User: The target is the small subunit of assimilatory nitrite reductase [NAD(P)H] from Planctomycetota, or possibly one domain of it.

Target sequence: MSEFETVGKVSDFEENVGQAHPVNGRMVAVFMRNGEFSAIDDLCPHMGASLAEGHVEEDTVTCPWHAWRFCIKDGTWEDNPRVKVDSFEVRVVGEDVQVRVND

Starting minibinder: SKEAVREIIEFLKENEDFDFDDEDDVFEVLWLLMQVMGYDNRDYVRIFRKIEEDEKLLEELREIFKENFDNPEELEEKLEEFIERVRQ

Here is the predicted structure of the unmutated complex.
């Protein structure tokens, strides 16, 4: 079981603006909405676009290269919820935002 | 699983706009099938990058889809053989 890694301070994140961070060998898109943090795989399956750079509206992010939309909390693809990108545990300890990516 | 592959194929047959000659649609189908076959997103990106750079691989993938779309068990088998060869 991998450990949590700090990706930044709470104050480093803006409402609806994603940030891409490397964690345990994977790129992770971290989002903040309404004071809550979430983390999903940053790699959009469509041509390798960064989901952290996508437009966030409500709880979904739109891939910047294509209109594929994913839930920022659990990674589910809007068009077929049986299919998803990975989501990761995120927590706040003090002012630190931390993500855990298991092997 | 065979059941999940069959469900993806049935979903795709119900979408008349899908076209195996469209490269974007080919990669969409590849991603969907790899998800239900147990490959992760990292595996998909590795395969995608190799196919993107090699027109012969792209055409081989198109042929696998076109020839086996109506047979989920055969499609899964052929696709797995293709994926394993390409990612090596």
């Amino acid at each position: 079981m991998s450990e949590f890694e700090t990706v930044g301070k709470v104050s480093d994140f803006e409402e609806n603006v994603g940030q891409a961070h490397p964690v345990n060998g994977r790129m992770v898109a971290v989002f903040m909405r309404n004071g809550e943090f979430s983390a999903i795989d940053d790699l959009c399956p469509h041509m390798g676009a960064s989901l952290a750079e996508g437009h966030v509206e409500e709880d979904t992010v739109t891939c910047p290269w294509h209109a594929w939309r994913f839930c920022i909390k659990d990674g589910t693809w809007e068009d077929n919820p049986r299919v998803k990108v990975d989501s990761f545990e995120v927590r706040v300890v003090g002012e630190d935002v931390q993500v855990r990516v298991n092997d | 699983s065979k059941e999940a592959v069959r469900e993806i194929i049935e979903f795709l047959k119900e979408n008349e706009d899908f076209d195996f000659d469209d490269e974007d649609d080919v990669f969409e189908v590849l991603w969907l099938l790899m998800q239900v076959m147990g490959y992760d997103n990292r595996d998909y990106v590795r395969i995608f990058r190799k196919i993107e750079e090699d027109e012969k691989l792209l055409e081989e993938l198109r042929e696998i889809f076109k020839e086996n779309f109506d047979n989920p068990e055969e499609l899964e088998e052929k696709l797995e053989e293709f994926i394993e060869r390409v990612r090596q």

Advisor: All structures and outcomes described here come from computation, and none has been measured in the laboratory.

User: What does Y44A do to the binder?

Advisor: It leaves the ranking essentially unchanged. Tyr44, in the binder's third helix, hydrogen bonds to the backbone of the target's Pro45, while alanine makes no lasting contact. That bond therefore seems to contribute little. The starting sequence remains the working design.

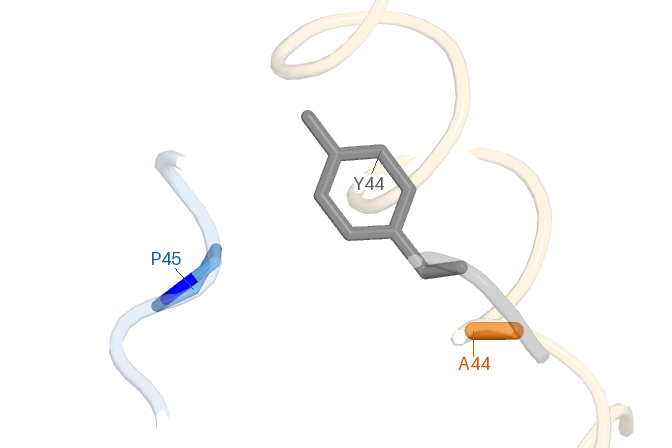
Y44A beside the target's Pro45, with the old side chain in gray, the new one in orange and target residues in blue. In every panel, a dashed line is a polar contact in that particular model; the text counts only contacts that most of the models share.

User: How about E28Y, in the second helix?

Advisor: This variant ranks lower and is dropped. The binder's Glu28 rests against the target's Trp68, but with tyrosine there, the prediction cannot place the binder reliably. A bulky ring may be hard to accommodate beside that tryptophan.

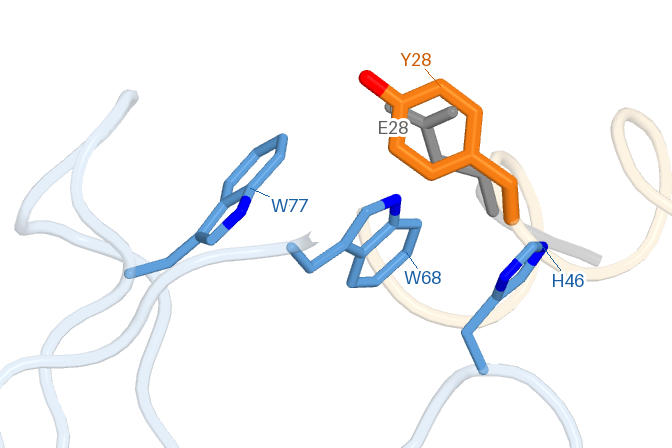
E28Y with the target's His46, Trp68 and Trp77.

User: What happens with W31E/L32N/Y44W?

Advisor: It comes out behind in the prediction, so nothing is kept. The binder's Trp31 covers the target's Pro45, Trp68, Phe70, Val83 and Val85, and its Leu32 meets Trp77 and Val83. The variant has no dependable binding arrangement. Putting charged and polar groups against this oily patch is a plausible cause, though the swap at binder position 44 could contribute.

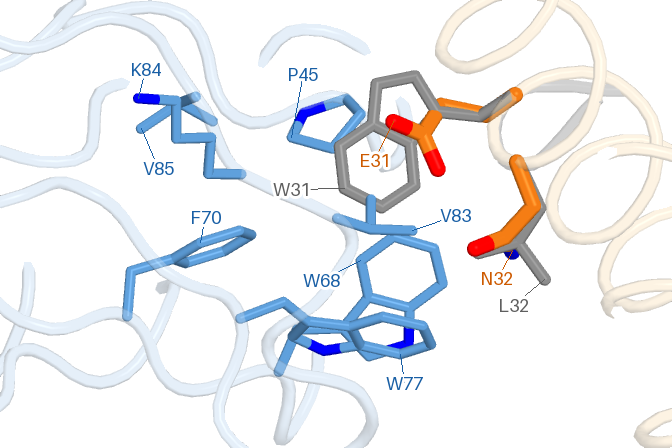
W31E/L32N, laid onto the earlier design's pose, near the target's Pro45, Trp68, Trp77 and Val83.

User: And L32I/Q35S/V45F?

Advisor: This variant ranks far higher and becomes the working design. In the third helix, the binder's Val45 only grazes the target's Leu43, whereas Phe45 spreads across Leu43, Cys44, Pro45 and Gly48. In the second, Ile32 keeps leucine's contacts and adds the target's Trp68. Ser35, like the glutamine before it, touches the target's Val83 and hydrogen bonds to the Lys84 backbone.

The binder's Ile8 and Phe11 also pick up the target's Asn80. Fuller hydrophobic packing probably explains the gain, but no single swap can be credited.

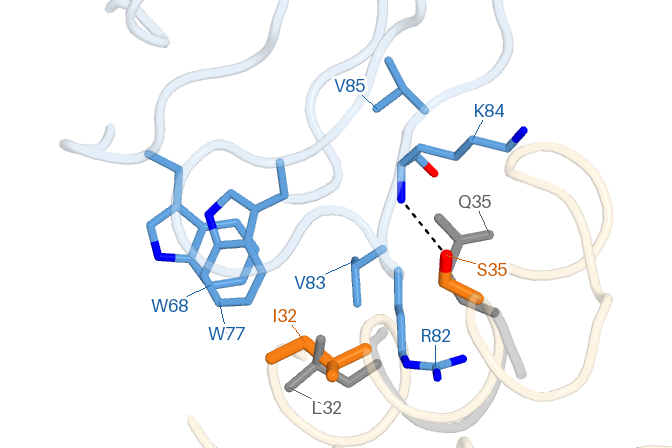
L32I/Q35S with the target's Trp68, Trp77, Val83 and Lys84.

User: How does E7M/I8L/D40N compare with that?

Advisor: It falls far behind in the prediction and is set aside. In the binder's first helix, Glu7 forms a salt bridge with the target's Arg82, and Ile8 lies against Asn80 and Val83. The binder's loop residue Asp40 sits near the target's similarly charged Asp86. Methionine cannot form the salt bridge, which may outweigh any relief from neutralizing Asp40, but the variant's placement is too uncertain to tell.

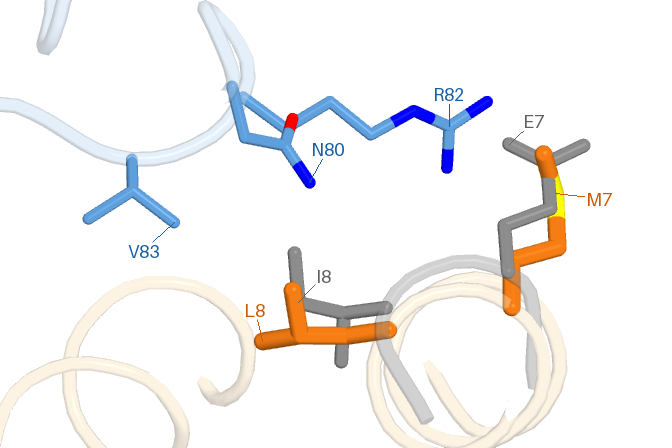
E7M/I8L with the target's Asn80, Arg82 and Val83.

User: What about F11I/E28L/R42E?

Advisor: The swaps are expected to reduce affinity sharply, and none is carried forward. The binder's Phe11, in the first helix, lies across the target's Trp77, Asp79 and Asn80, which isoleucine hardly reaches. Leu28 still touches the target's His46 and Trp68 but lacks glutamate's hydrogen bonds to His46 and His66.

In the third helix, the binder's Arg42 leans on the target's Arg26 despite their shared charge. Glutamate might seem a natural partner, yet it makes no stable contact. Any of these losses could matter.

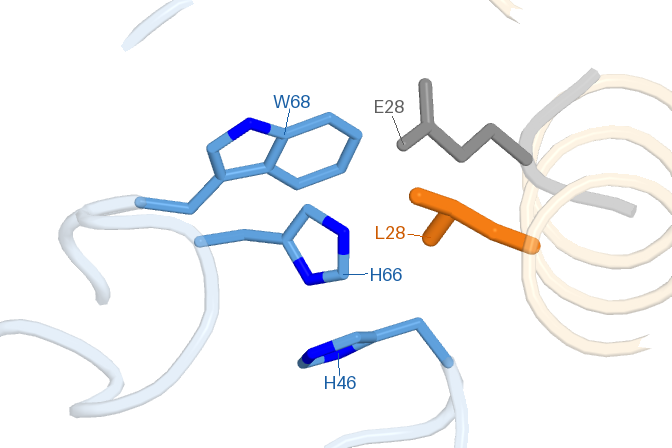
E28L with the target's His46, His66 and Trp68.

User: What is predicted for V36Q/N41E/F45R?

Advisor: It ranks much lower, and the working design stands. The binder's Val36, in the second helix, touches the target's Arg82. Its Asn41, in the third, contacts Asp41 and hydrogen bonds to the Leu43 backbone. No trustworthy complex emerges for the variant. Glutamate might be repelled by the target's Asp41, and arginine would bring a charge to the largely nonpolar surface that binder Phe45 covers.

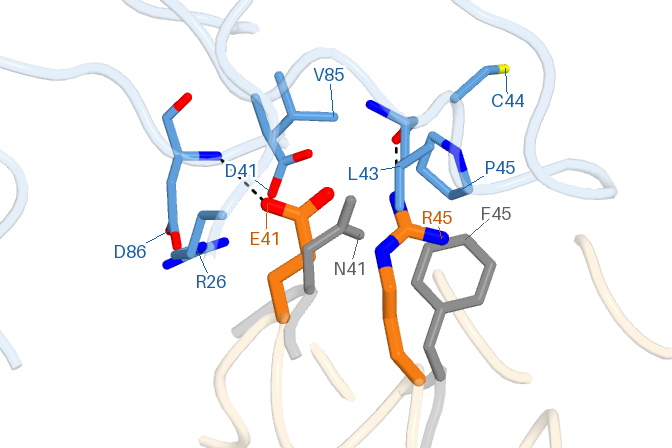
N41E/F45R with the target's Asp41, Leu43, Cys44 and Pro45.

User: Does A4E change anything?

Advisor: Yes, it comes out behind in the prediction and is not kept. Ala4, early in the binder's first helix, just brushes the target's Arg82. Glutamate could in principle pair with that arginine, but it settles on no target residue. The contacts do not explain the decline.

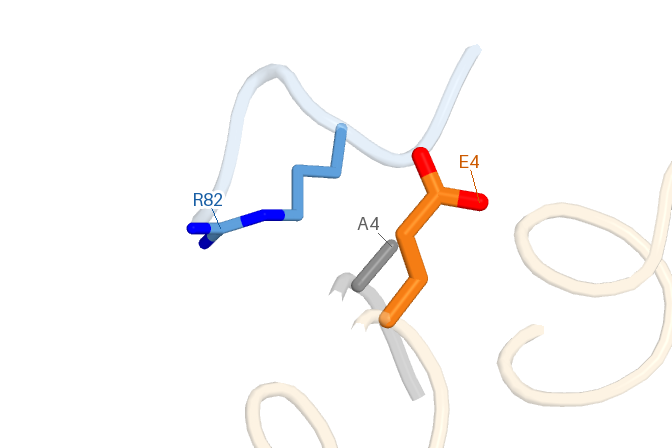
A4E near the target's Arg82.

User: What does W31F do?

Advisor: It is expected to enhance affinity, and it joins the working design. The binder's Phe31 retains the target's Pro45, Trp68 and Val83, giving up tryptophan's contacts with Phe70 and Lys84. Meanwhile, binder Asn41 trades its hydrogen bond to the target's Leu43 backbone for bonds with Asp86, and binder Glu28 loses its bond to His66. The smaller ring may let the binder settle more comfortably, even though it touches less itself.

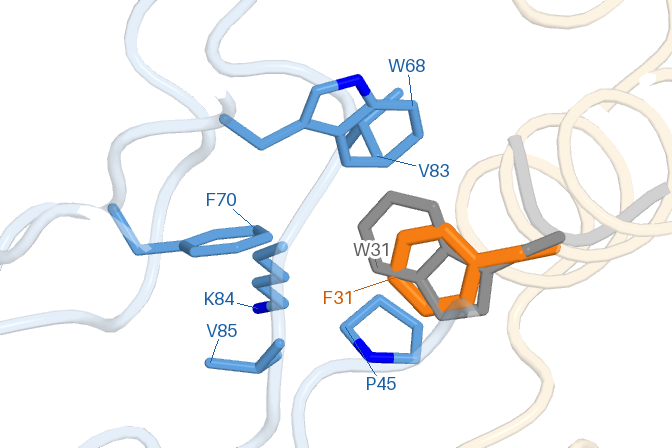
W31F among the target's Pro45, Trp68, Phe70, Val83 and Lys84.

User: How does F11Q/Y44W fare?

Advisor: It ranks far lower and is discarded, with no clear placement on the target. Glutamine removes the binder's aromatic ring from the target's Trp77, Asp79 and Asn80. Tryptophan replaces a tyrosine that touches the target's Pro45 and bonds to its backbone. Alanine was tolerated at binder position 44, but extra bulk may not be, so either swap could be responsible.

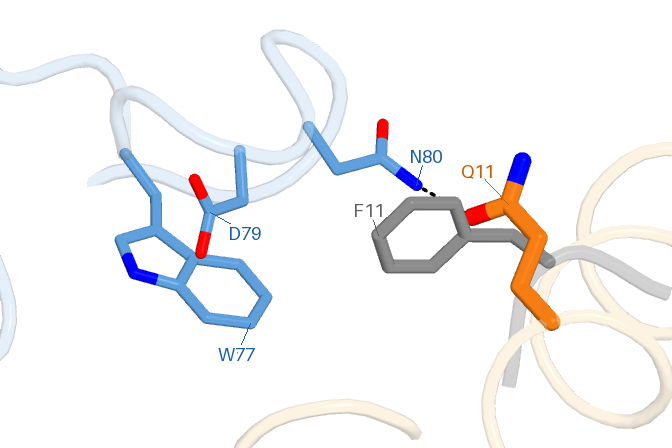
F11Q with the target's Trp77, Asp79 and Asn80.

User: And E28D/N41T?

Advisor: The pair comes out ahead in the prediction, and both swaps enter the working design. The binder's Thr41 preserves asparagine's contact with the target's Val85 and its backbone-mediated bonds with Asp86. It also adds hydrogen bonds to the side chains of Arg26, Asp41 and Asp86. The shorter binder Asp28 stays against the target's Trp68 but lets go of His46. The polar network around threonine is an appealing explanation, although neither swap is tested alone.

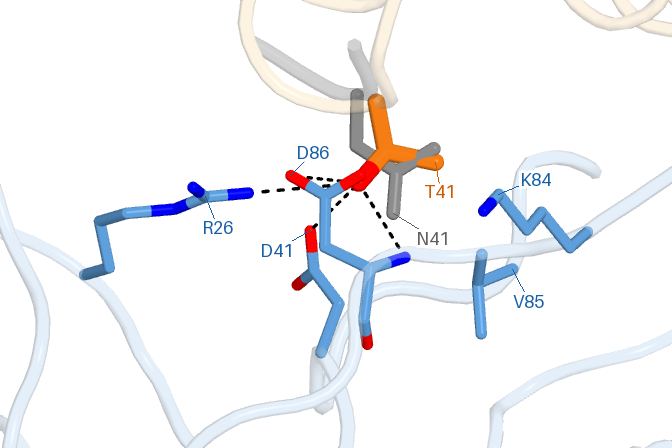
N41T with the target's Arg26, Asp41, Val85 and Asp86.

User: What about S35D?

Advisor: A large reduction in affinity is expected, so serine stays. The binder's Ser35 nestles against the target's Val83 and hydrogen bonds to the Lys84 backbone. With aspartate, the binding arrangement becomes uncertain. Both glutamine and serine make that bond, which suggests that the site takes neutral polar groups and disfavors a charge pressed against valine and backbone.

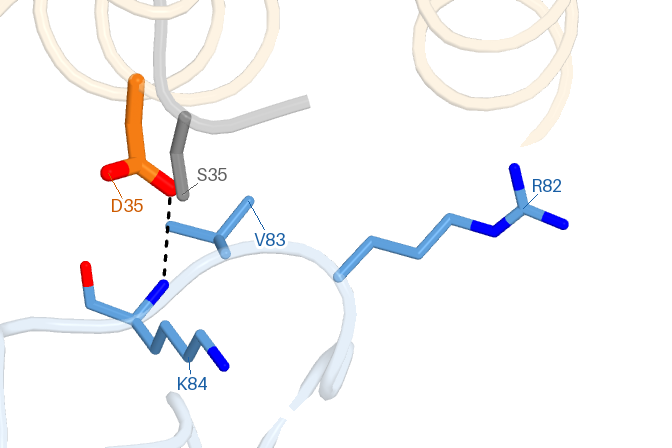
S35D with the target's Arg82, Val83 and Lys84.

User: How does D28M turn out?

Advisor: It ranks lower, and Asp28 is retained. Methionine reaches the target's Pro45 and His46 as well as Trp68, but binder Thr41 loses its hydrogen bonds to Arg26 and Asp41 and its contact with Val85. Extra packing at one spot may shift the binder enough to weaken another.

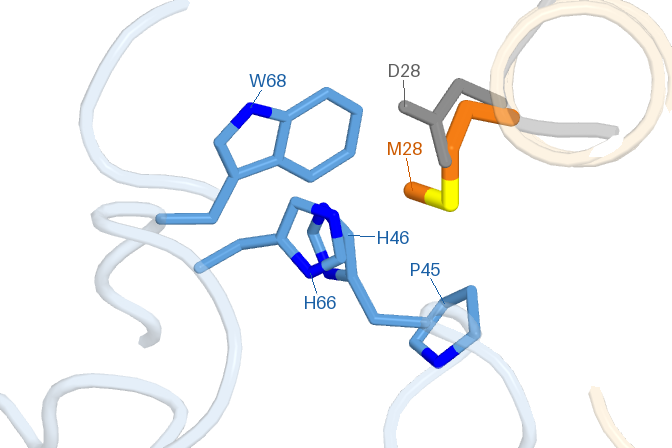
D28M with the target's Pro45, His46 and Trp68.

User: What happens with D24P/V36A/R42I?

Advisor: The variant lands well behind in the prediction and is dropped. In the binder's second helix, Pro24 and Ala36 only skim the target's His46 and Arg82, respectively, where aspartate and valine sit snugly. Binder Ile42 still meets the target's Arg26 but lacks the hydrogen bond that arginine now makes to the Asn102 backbone. Binder Thr41 also loses its bond to Arg26. The penalty may be shared among these changes.

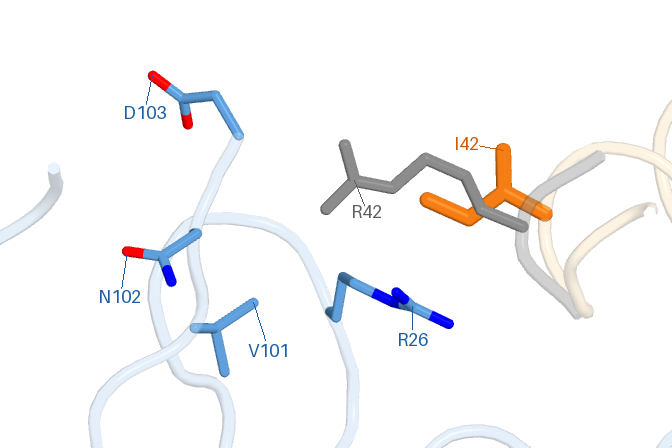
R42I with the target's Arg26 and Asn102.

User: And E7A/R42D/F48M?

Advisor: It ranks far below the working design, which stays as it is. The binder's Ala7 touches the target's Arg82 but cannot form a salt bridge. Asp42 contacts the target's Arg26 without pairing with its charge, and the bond to Asn102 disappears. In the binder's third helix, Met48 fails to hold the contact that phenylalanine makes with the target's Met47. Each swap removes an interaction, so the cause cannot be narrowed down.

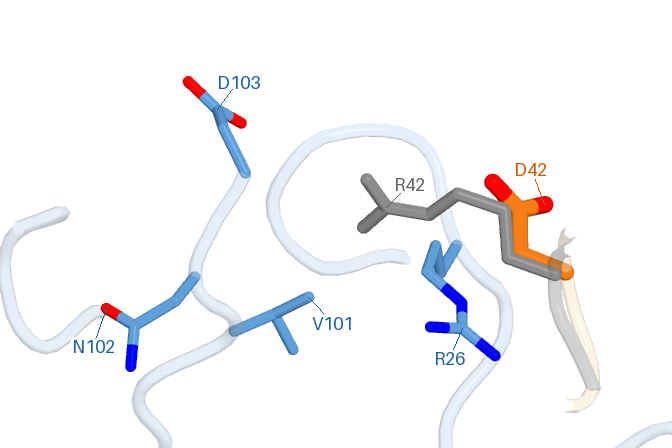
R42D with the target's Arg26 and Asn102.

User: What is the effect of F31M/R42W?

Advisor: It is expected to reduce affinity substantially and is not adopted. The binder's Met31 keeps the target's Pro45 and Val83 but loses Trp68, perhaps because a flexible chain cannot match a ring against that flat surface. Binder Trp42 rests on the target's Arg26 without bonding to the Asn102 backbone. Either loss might account for the result.

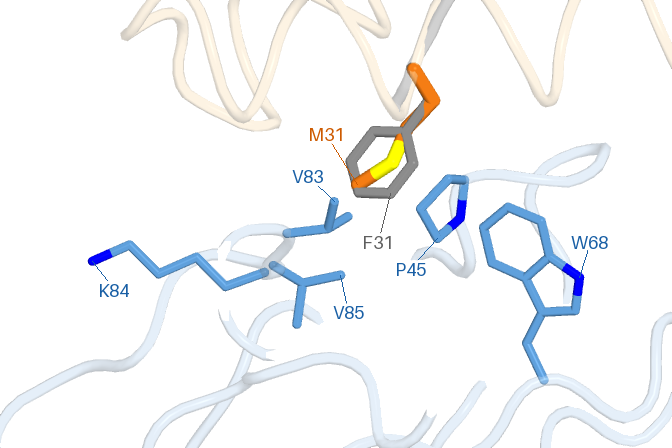
F31M with the target's Pro45, Trp68 and Val83.

User: How about F11P/I32L?

Advisor: This one ranks much lower, so both swaps are left out. The binder's Leu32 meets the same target residues as isoleucine: Trp68, Trp77 and Val83. Pro11, however, gives up phenylalanine's contacts and may distort the first helix, whose Ile8 also loses the target's Asn80. Proline is the likelier cause, though it is not isolated.

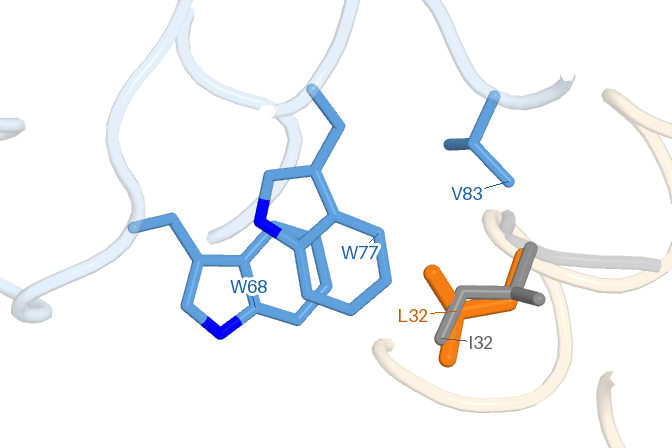
I32L with the target's Trp68, Trp77 and Val83.

User: What does T41V/R49E/E52Q do?

Advisor: It comes out far behind in the prediction and is not carried forward. Valine resembles threonine in shape but has no hydroxyl. The binder's Val41 keeps the target's Val85 while losing all its hydrogen bonds to Arg26, Asp41 and Asp86. Binder Phe45 also slips off Cys44 and Gly48. Farther along that helix, Arg49 and Glu52 have only marginal contact with the target to begin with, so the missing hydroxyl is the leading suspect.

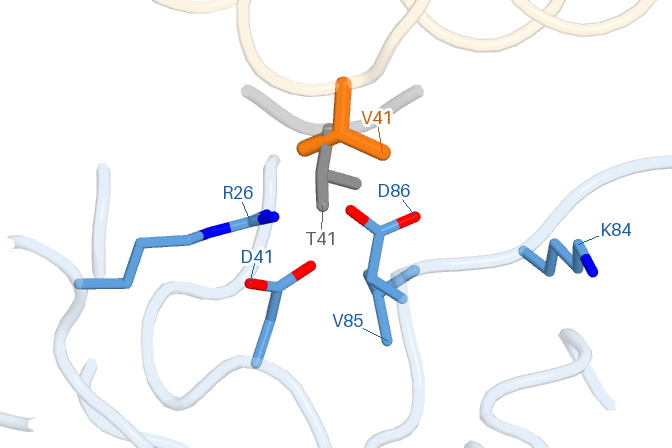
T41V with the target's Arg26, Asp41, Val85 and Asp86.

User: And F11W/D24E/D40L?

Advisor: It ranks far lower and does not replace the working design. The binder's Trp11 keeps phenylalanine's partners, Glu24 gains a hydrogen bond to the target's His46, and Leu40 removes a like charge beside Asp86, though it scarcely touches that residue. Yet binder Thr41 loses its bonds to the target's Arg26 and Asp41, and binder Ile8 loses Asn80. These indirect losses may outweigh the local gains.

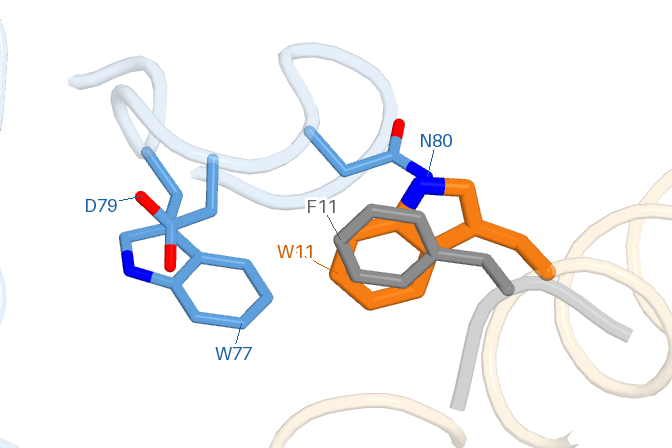
F11W with the target's Trp77, Asp79 and Asn80.

User: Which design is best overall?

Advisor: The one carrying E28D/W31F/L32I/Q35S/N41T/V45F. It ranks far above the start, and its interface is predicted with confidence.

Final sequence: SKEAVREIIEFLKENEDFDFDDEDDVFDVLFILMSVMGYDTRDYFRIFRKIEEDEKLLEELREIFKENFDNPEELEEKLEEFIERVRQ

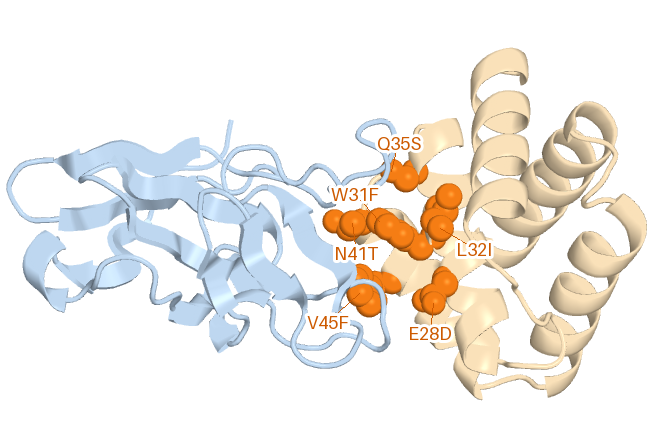
The final complex, with the target in pale blue, the binder in pale orange and side chains that differ from the start as orange spheres.

User: What does this target want from a binder?

Advisor: The predictions favor hydrophobic side chains over two neighboring target surfaces. The binder's Phe31 and Ile32 cover the patch formed by Pro45, Trp68, Trp77 and Val83, with phenylalanine preferred to tryptophan at position 31. Its Phe45 covers the target's Leu43, Cys44, Pro45 and Gly48. Alongside, binder Phe11 lies against Trp77, and Phe48 against Met47.

Around these, they favor compact polar binder residues: Thr41 bonding to the target's Arg26, Asp41 and Asp86, neutral Ser35 at the Lys84 backbone, and Asp28 beside Trp68. The binder's Glu7 and Arg42, which reach the target's Arg82 and the Asn102 backbone, also appear worth keeping, while Tyr44 seems dispensable in the starting design. Much of this evidence comes from combined swaps, so individual contributions are inferred.

The predictions disfavor aspartate at binder position 35, tyrosine or methionine at 28, and glutamate at 4. More tentatively, they argue against charges on the hydrophobic surfaces, prolines in the contacting helices, replacing Arg42 merely because it faces another arginine, and swaps that gain a local contact at the expense of Thr41's hydrogen bonds.